Researcher: What is the target?

Modeller: It is a fungal protein translocase subunit, or possibly one domain of it.

Researcher: The target sequence is: MDTFLKECREFIIPEIMDAVLHTDSETLHEWCSEATYNVLTAGFQDQVAQGLVSDCKILELRNLDLVSAKVLENDIPVLIISFNTQEITVFRNRLTREVVYGKEDAIEEVTYACVMTITPENLSNPLTRGVRVMDMAKHNSRAYI

The starting antibody Fv is: VH: QVQLLESGAVLARPGTSVKISCKASGFSFTNPGAHWVKQRPGQGLEWIGGNDPLDPPIMYDPKFQGRVTITADTSTSTVFMELSSLRSEDTAVYYCARLAFSNQQYWGQGTLVTVSS VL: DIQMTQSPSSLSASVGDRVTITCKASQDIGALLSWYQQKPEKAPKSLIYYAKLSLDGVPSRFSGSGSGTDYTLTISSLQPEDFATYYCLQRFSSYLTFGGGTKVEIK

Here is the predicted structure of the unmutated complex.
Amino acid sequence: MDTFLKECREFIIPEIMDAVLHTDSETLHEWCSEATYNVLTAGFQDQVAQGLVSDCKILELRNLDLVSAKVLENDIPVLIISFNTQEITVFRNRLTREVVYGKEDAIEEVTYACVMTITPENLSNPLTRGVRVMDMAKHNSRAYI
Amino acid sequence: QVQLLESGAVLARPGTSVKISCKASGFSFTNPGAHWVKQRPGQGLEWIGGNDPLDPPIMYDPKFQGRVTITADTSTSTVFMELSSLRSEDTAVYYCARLAFSNQQYWGQGTLVTVSS
Amino acid sequence: DIQMTQSPSSLSASVGDRVTITCKASQDIGALLSWYQQKPEKAPKSLIYYAKLSLDGVPSRFSGSGSGTDYTLTISSLQPEDFATYYCLQRFSSYLTFGGGTKVEIK
């Protein structure tokens, strides 16, 4: 378990968060269930339609912890992970580079919960090694840093 | 925008059956991933049955086993609960709910079922 | 069969008071516990999931804590709109169980 949480902290969560921030649908498709992929990418089409590009940043990832673990009726383990980020949310006009949404100097502390499974069918995937993100949910905590 | 919309109120006689629908918008039911909750007048919440989207077997509280059936029509994103052999103590509001392991926590508006002789 | 004992069953408090509601499970439920608020004639509203994580739009005065068998919902400064009945729900089991509810009345 401690090795898995280290993998989450150092690789899995950063990979997914970076893919969200940079509209990397291919990486999200590799990691996520269809339902989670659809939720995380829901805004990508609207961004393109509005001529926007993401300039969001993750400054820090903290407090990654195992909230709970359970084995489902189908013998698939479910792991629930929580963590905090410090983020800057900025979307720019693709052509003018002007900020359309967000503030370049506003740091928000955000709390996330992430639900992961490990499935036998995905064990041979060299990137994910059986891990699949079944949900990722954002909950904002406001603090000045 | 996620919503769960239940069918309208029902007046029923003892010994008959009722079937309540719950239609999702903003997501689709799979496996079906819904729960049904009973609340008698002035009483607390009581789980009837259901499942999590990640955990396919539908489970029923033993108190309702044999009288309740939960089904789904995925093409219309609708879940149903059928309660048979109605009794006066079945008079209650029935909620459908999406109570996922994640933050997907959605409730229908409730369906009043009144069982009177 | 997991039993949830919620206490108190009712309480009265003044605006600004700190309110604490507890749920005790008959076995370890691994923090798979949610809290709901229900106002009269309304559907329940989800407040807290996984024992301590607030849902979006829930005021910061609501917080959850606990582990194992013992869980707490705290309202740090009670407001008039917090008049409601509160329920916990365990979902460690595939057979879900609600607590009996706590009715909060504001004087």
């Amino acid at each position: 378990m401690d090795t898995f949480l280290k993998e989450c902290r150092e690789f899995i969560i950063p990979e997914i968060m970076d893919a969200v921030l940079h509209t990397d649908s291919e990486t999200l498709h590799e990691w996520c269930s269809e339902a989670t992929y659809n939720v995380l990418t829901a805004g990508f089409q609207d961004q393109v339609a509005q001529g926007l590009v993401s300039d969001c940043k993750i400054l820090e990832l903290r407090n990654l912890d195992l909230v709970s673990a359970k084995v489902l009726e189908n013998d698939i383990p479910v792991l629930i992970i929580s963590f905090n980020t410090q983020e800057i949310t900025v979307f720019r006009n693709r052509l003018t580079r002007e900020v359309v949404y967000g503030k370049e100097d506003a740091i928000e502390e955000v709390t996330y919960a992430c639900v992961m499974t490990i499935t036998p069918e995905n064990l041979s995937n060299p990137l994910t090694r059986g891990v699949r993100v079944m949900d990722m949910a954002k909950h904002n905590s406001r603090a000045y840093i | 925008q996620v919503q769960l919309l239940e069918s309208g109120a029902v007046l029923a006689r003892p010994g008959t059956s009722v079937k309540i629908s719950c239609k999702a918008s903003g997501f689709s039911f799979t496996n079906p991933g819904a729960h049904w909750v009973k609340q008698r007048p002035g009483q607390g919440l009581e789980w009837i049955g259901g499942n999590d989207p990640l955990d396919p077997p539908i489970m029923y509280d033993p108190k309702f086993q044999g009288r309740v059936t939960i089904t789904a029509d995925t093409s219309t994103s609708t879940v149903f609960m059928e309660l048979s052999s109605l009794r006066s103590e079945d008079t209650a509001v029935y909620y459908c709910a999406r109570l996922a392991f994640s933050n997907q926590q959605y409730w229908g508006q409730g369906t009043l079922v009144t069982v009177s002789s | 069969d997991i039993q949830m004992t919620q206490s108190p069953s009712s309480l009265s408090a003044s605006v600004g008071d700190r309110v604490t509601i507890t749920c005790k499970a008959s076995q370890d439920i691994g923090a798979l516990l949610s809290w709901y608020q229900q106002k009269p004639e309304k559907a329940p509203k989800s407040l807290i999931y996984y024992a301590k994580l607030s849902l979006d739009g829930v005021p910061s005065r609501f917080s959850g804590s606990g582990s194992g068998t013992d869980y707490t919902l705290t309202i740090s400064s009670l407001q008039p709109e917090d008049f409601a009945t509160y329920y916990c729900l365990q979902r460690f089991s595939s057979y879900l169980t609600f607590g009996g509810g706590t009715k909060v009345e504001i004087k």

Where is the site?

Modeller: It covers target strands around Val67 to Leu72, Ala113 and Met134 to His139, the Glu73–Asn74 loop, and a helix near Thr36. Each chain is numbered sequentially, without an antibody scheme. All structures and outcomes here come from computation, not from an assay.

Researcher: Do heavy-chain D55N and N103H with light-chain S93D render the antibody less effective at binding?

Modeller: Yes, far less, by prediction. Originally, heavy-chain Asp55 hydrogen-bonds to the target's Glu73 backbone, heavy-chain Asn103 rests on target Ala137, and light-chain Ser93 grazes target Lys70. The variant has no reliable placement, so I cannot trace the cause.

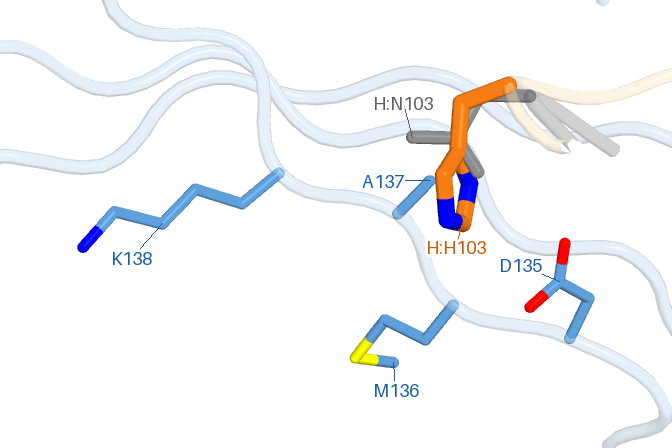
Heavy-chain N103H is overlaid on the earlier pose near target Asp135 and Ala137, with the old side chain gray, the new one orange and target residues blue. Here and below, any dashes link polar atoms that lie close in one sampled model; the text counts only contacts that most of the models share.

Researcher: Would it bind better or worse after light-chain L53F?

Modeller: Better, in the prediction. Leu53, in CDR-L2, only brushes target Ala113, whereas phenylalanine packs against Val67, Ser82, Ala113 and His139. The broad ring probably covers a patch that leucine leaves open. Light-chain Tyr50 also shifts from target Val67 to Val115. This becomes the best design so far.

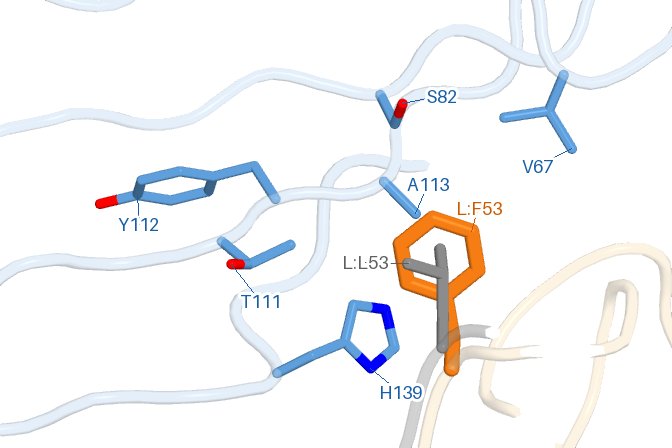
Light-chain L53F is shown with target Val67, Ser82, Ala113 and His139.

Researcher: Are heavy-chain S102I and Q104R with light-chain A31N expected to be affinity-enhancing or affinity-reducing?

Modeller: Expected to be reducing. In CDR-H3, Ile102 trades serine's side-chain hydrogen bond to target Asp135 for wider packing, and Arg104 adds a salt bridge to Asp135. Light-chain Asn31 bonds to the target's Val67 backbone. However, CDR-H2 loses hold of target Asn74, which may outweigh those gains.

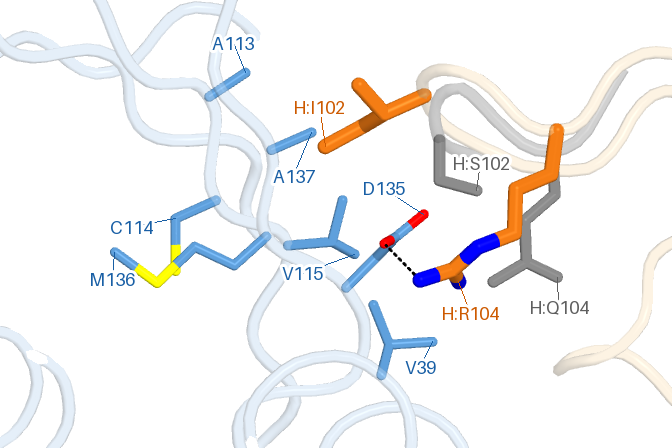
Heavy-chain S102I and Q104R are shown with target Val39, Val115 and Asp135.

Researcher: Do light-chain G30N and S54L make it a less effective binder?

Modeller: Yes, it is predicted to be less effective. Asn30, in CDR-L1, keeps glycine's backbone hydrogen bond to target Ser68 and adds one from its side chain. Leu54 loses serine's backbone bond to target His139, a plausible cost.

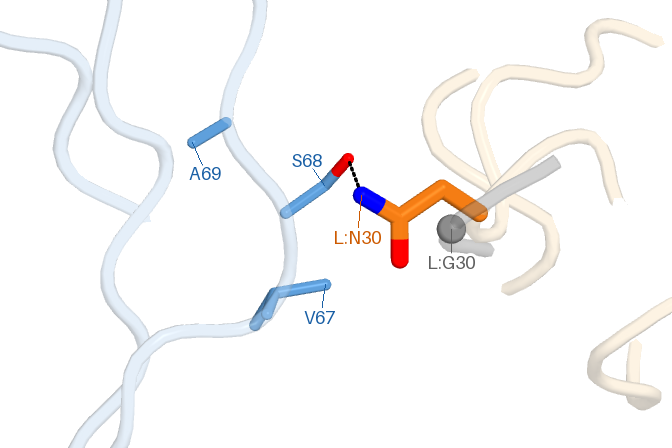
Light-chain G30N is shown with target Val67, Ser68 and Ala69.

Researcher: Would binding be better or worse with heavy-chain P32Y and light-chain G30N?

Modeller: Worse, the modelling suggests. Asn30 now adds a bond to the target's Ala69 backbone, while neither Pro32 nor Tyr32 steadily touches the target. The contacts do not explain the decline.

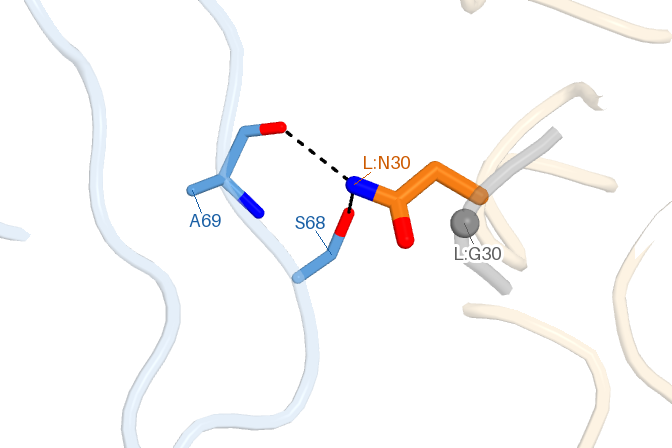
Light-chain G30N is shown beside target Ser68 and Ala69.

Researcher: Is heavy-chain D52E with light-chain G30N expected to raise or lower affinity?

Modeller: Expected to raise it, and both mutations carry forward. Asn30's amide now bonds to both target Ser68 and the Ala69 backbone. Glu52, like the aspartate before it, makes no steady contact, but heavy-chain Asn103 gains bonds to target Thr36 and the Met134 backbone. G30N's effect may depend on its partner, and neither mutation can take sole credit.

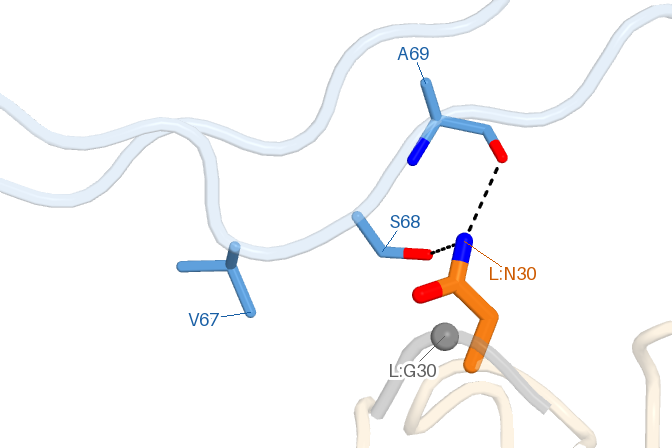
Light-chain G30N is drawn with target Val67, Ser68 and Ala69.

Researcher: Do heavy-chain P56N and S102R leave it less effective?

Modeller: Yes, much less in the prediction, with no dependable pose. Pro56 normally lies against target Asn74, and Ser102 bonds to target Asp135 through backbone and side chain. Removing proline may loosen CDR-H2, or arginine may be too bulky.

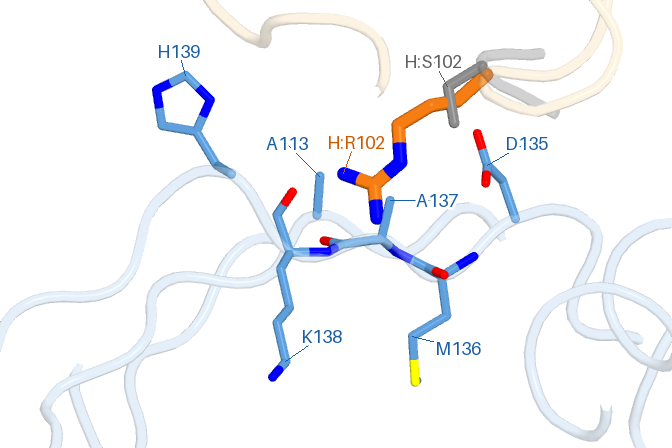
Heavy-chain S102R is overlaid on the earlier pose near target Asp135 and Ala137.

Researcher: Would it bind better or worse after light-chain Y50I and S54R?

Modeller: Worse, as modelled. Tyr50 spans target Ile80 and Val115, but isoleucine reaches only Ile80. Arg54 keeps the backbone bond to target His139 and adds a bond to Asn140. Heavy-chain Phe101 also leaves target Val115 and Met134, so lost hydrophobic packing may be the cost.

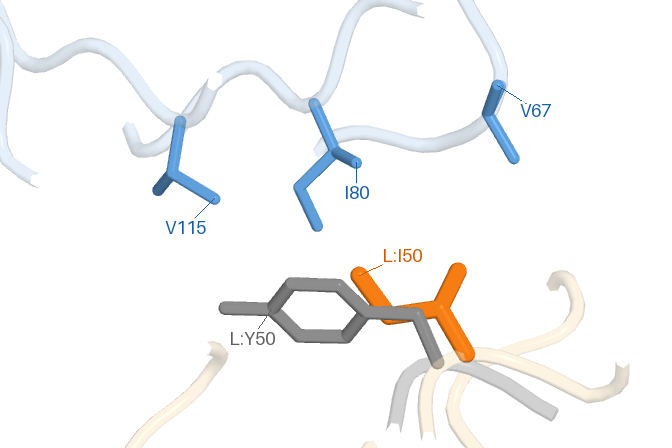
Light-chain Y50I is shown with target Val67, Ile80 and Val115.

Researcher: Are heavy-chain D55F, F101M and N103R expected to enhance or reduce affinity?

Modeller: Expected to reduce it greatly, and the antibody sits differently. Position 55 leaves the target's Glu73 loop for Gln47 and Phe91. Position 101 exchanges target Val115, Met134 and Asp135 for Val39, and Arg103 has no steady contact to replace asparagine's hydrogen bonds. Changing several anchors together probably unseats the pose.

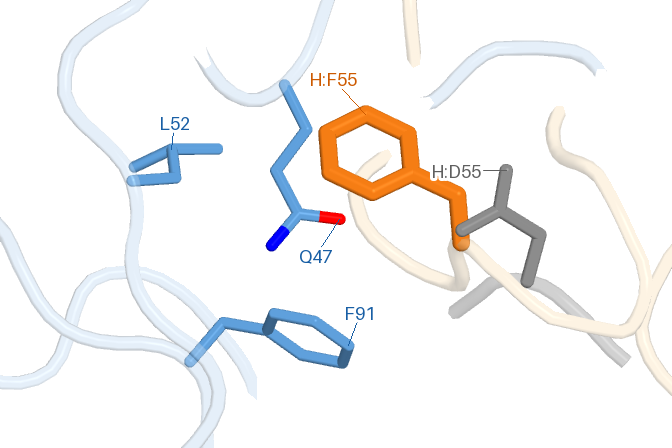
Heavy-chain D55F is shown near target Gln47, Leu52 and Phe91, with the old binder overlaid on the new pose.

Researcher: Do heavy-chain N31D and light-chain R91E and F92L render it less effective?

Modeller: No, it is predicted to be more effective, and all three are kept. Heavy-chain position 31 has no steady contact either way. In CDR-L3, Glu91 retains the backbone bond to target Lys70, while Leu92 loses its own. Light-chain Asn30 also loses its bond to target Ala69. These contacts do not explain the gain, though replacing positive charge with negative near a lysine might help.

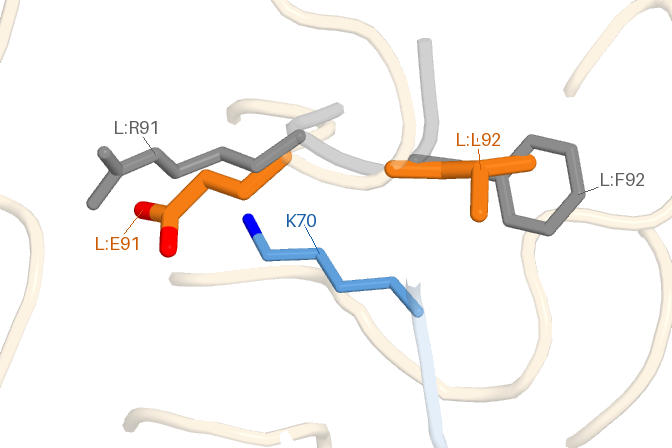
Light-chain R91E and F92L are shown with target Lys70.

Researcher: Would binding be better or worse after heavy-chain D55I?

Modeller: Far worse, by prediction. Isoleucine still packs against target Leu72 and adds Ile76, but its side chain cannot hydrogen-bond to the Glu73 backbone. Heavy-chain Leu54 and Asn103 lose their bonds to target Asn74 and Thr36, respectively, as CDR-H1 gains contacts. Aspartate seems to position the interface. Even the earlier variant with the similarly polar asparagine fares badly in the prediction, though it has other mutations.

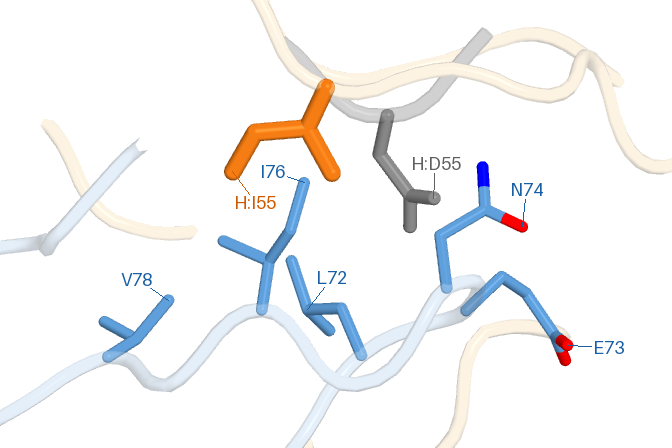
Heavy-chain D55I is shown with target Leu72, Glu73, Asn74 and Ile76.

Researcher: Is light-chain S94K expected to be affinity-enhancing or affinity-reducing?

Modeller: Expected to be reducing. Serine's hydrogen bond to target Glu73 becomes a salt bridge, and packing there persists. The contacts offer no clear cause, but burying and ordering a long, charged lysine may cost more than the pairing returns.

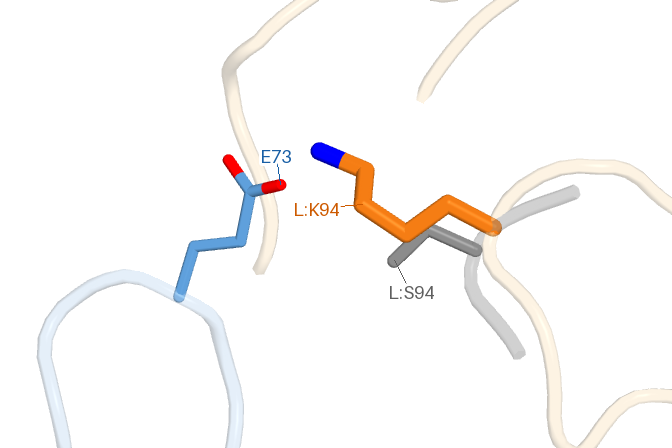
Light-chain S94K is shown with target Glu73.

Researcher: Do light-chain Y50L, F53L and S54E make it less effective?

Modeller: Yes, less effective as computed. Leu50 keeps target Ile80 but loses Val115, Leu53 retains only target His139, and Glu54 gives up the backbone bond to His139. The leucines probably cover this strand surface less fully than the rings do.

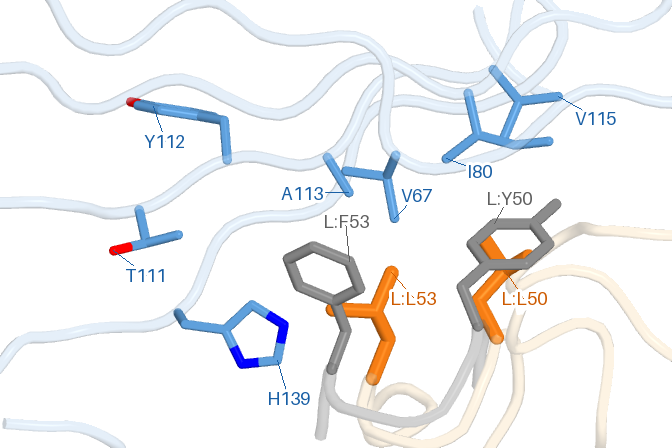
Light-chain F53L and Y50L are shown with target Val67, Ile80, Ala113, Val115 and His139.

Researcher: Would it bind better or worse after heavy-chain P57N, N103I and Q104Y?

Modeller: Neither; predicted binding is similar, so the best design so far stays. Asn57 packs against target Glu73 as proline does. Ile103 swaps side-chain hydrogen bonds for packing around target Ala113, Val115 and Ala137, and Tyr104 moves from target Ala35 to Val39 and Ala137. Heavy-chain Ser102 loses its bonds to target Asp135. The added packing may offset the lost bonds.

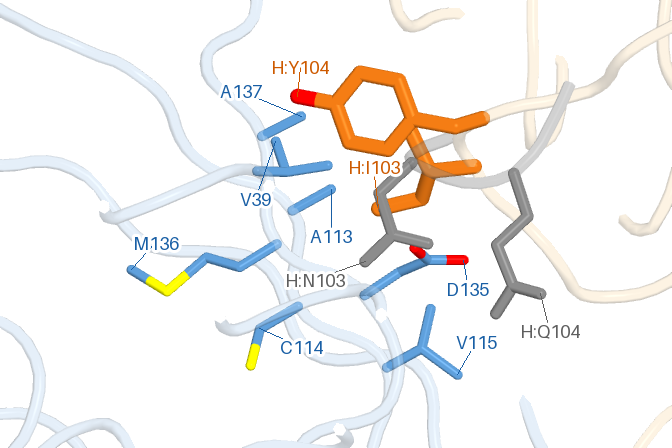
Heavy-chain N103I and Q104Y are shown near target Val39, Val115 and Ala137, with the old binder overlaid on the new pose.

Researcher: Is heavy-chain F101L with light-chain F53L expected to strengthen or weaken binding?

Modeller: Expected to weaken it sharply. Phe101 packs against target Val115, Met134 and Asp135, whereas leucine only skims Val115 and Asp135. Leu53 loses target Val67 and Ser82, and heavy-chain Ser102 lets go of target Asp135. Both rings probably supply needed surface, though this variant cannot separate their effects.

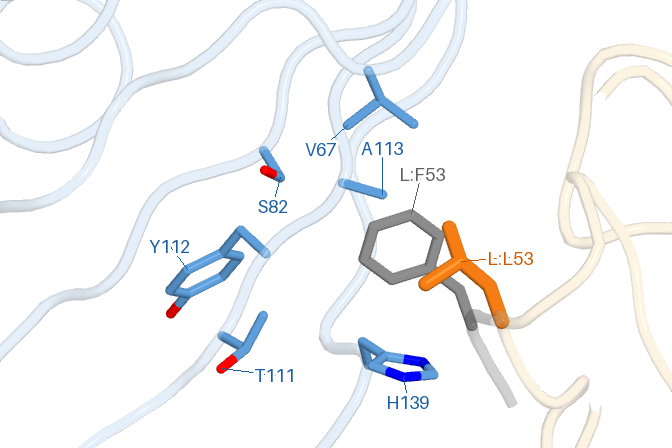
Light-chain F53L is shown with target Val67, Ser82, Ala113 and His139.

Researcher: Which design is best overall?

Modeller: The one with heavy-chain N31D and D52E and light-chain G30N, L53F, R91E and F92L. It is predicted to bind far better than the start, with a confidently modelled interface.

Its sequence is: VH: QVQLLESGAVLARPGTSVKISCKASGFSFTDPGAHWVKQRPGQGLEWIGGNEPLDPPIMYDPKFQGRVTITADTSTSTVFMELSSLRSEDTAVYYCARLAFSNQQYWGQGTLVTVSS VL: DIQMTQSPSSLSASVGDRVTITCKASQDINALLSWYQQKPEKAPKSLIYYAKFSLDGVPSRFSGSGSGTDYTLTISSLQPEDFATYYCLQELSSYLTFGGGTKVEIK

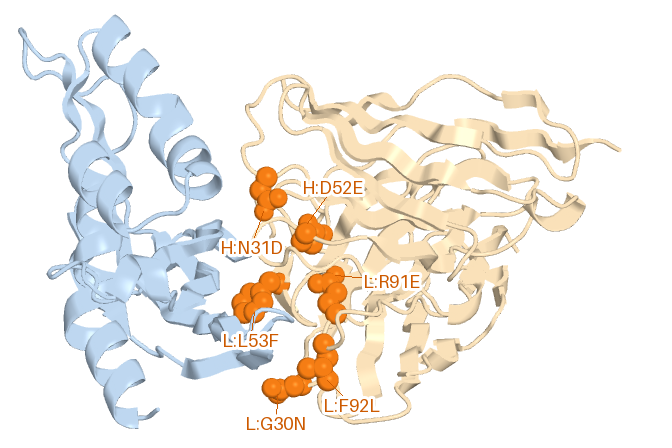
The final complex shows the target in pale blue, the binder in pale orange and the changed side chains as orange spheres.

Researcher: What does this target want from a binder?

Modeller: The predictions favor aromatic rings over its strands: light-chain Phe53 against target Val67, Ala113 and His139, light-chain Tyr50 against Ile80 and Val115, and heavy-chain Phe101 against Val115 and Met134. They also favor compact polar residues: heavy-chain Asp55 at the target's Glu73 backbone and light-chain Ser94 at its side chain. Single mutations support Phe53, Asp55 and Ser94 directly.

Evidence from combined mutations is weaker, but suggests keeping heavy-chain Ser102 at target Asp135, light-chain Ser54 at His139, and light-chain Asn30 and Glu91 at Ser68 and Lys70. Heavy-chain positions 57, 103 and 104 appear to tolerate some change. The predictions argue against shrinking the rings, making heavy-chain position 55 hydrophobic, or adding long positive side chains simply because a target acid is nearby.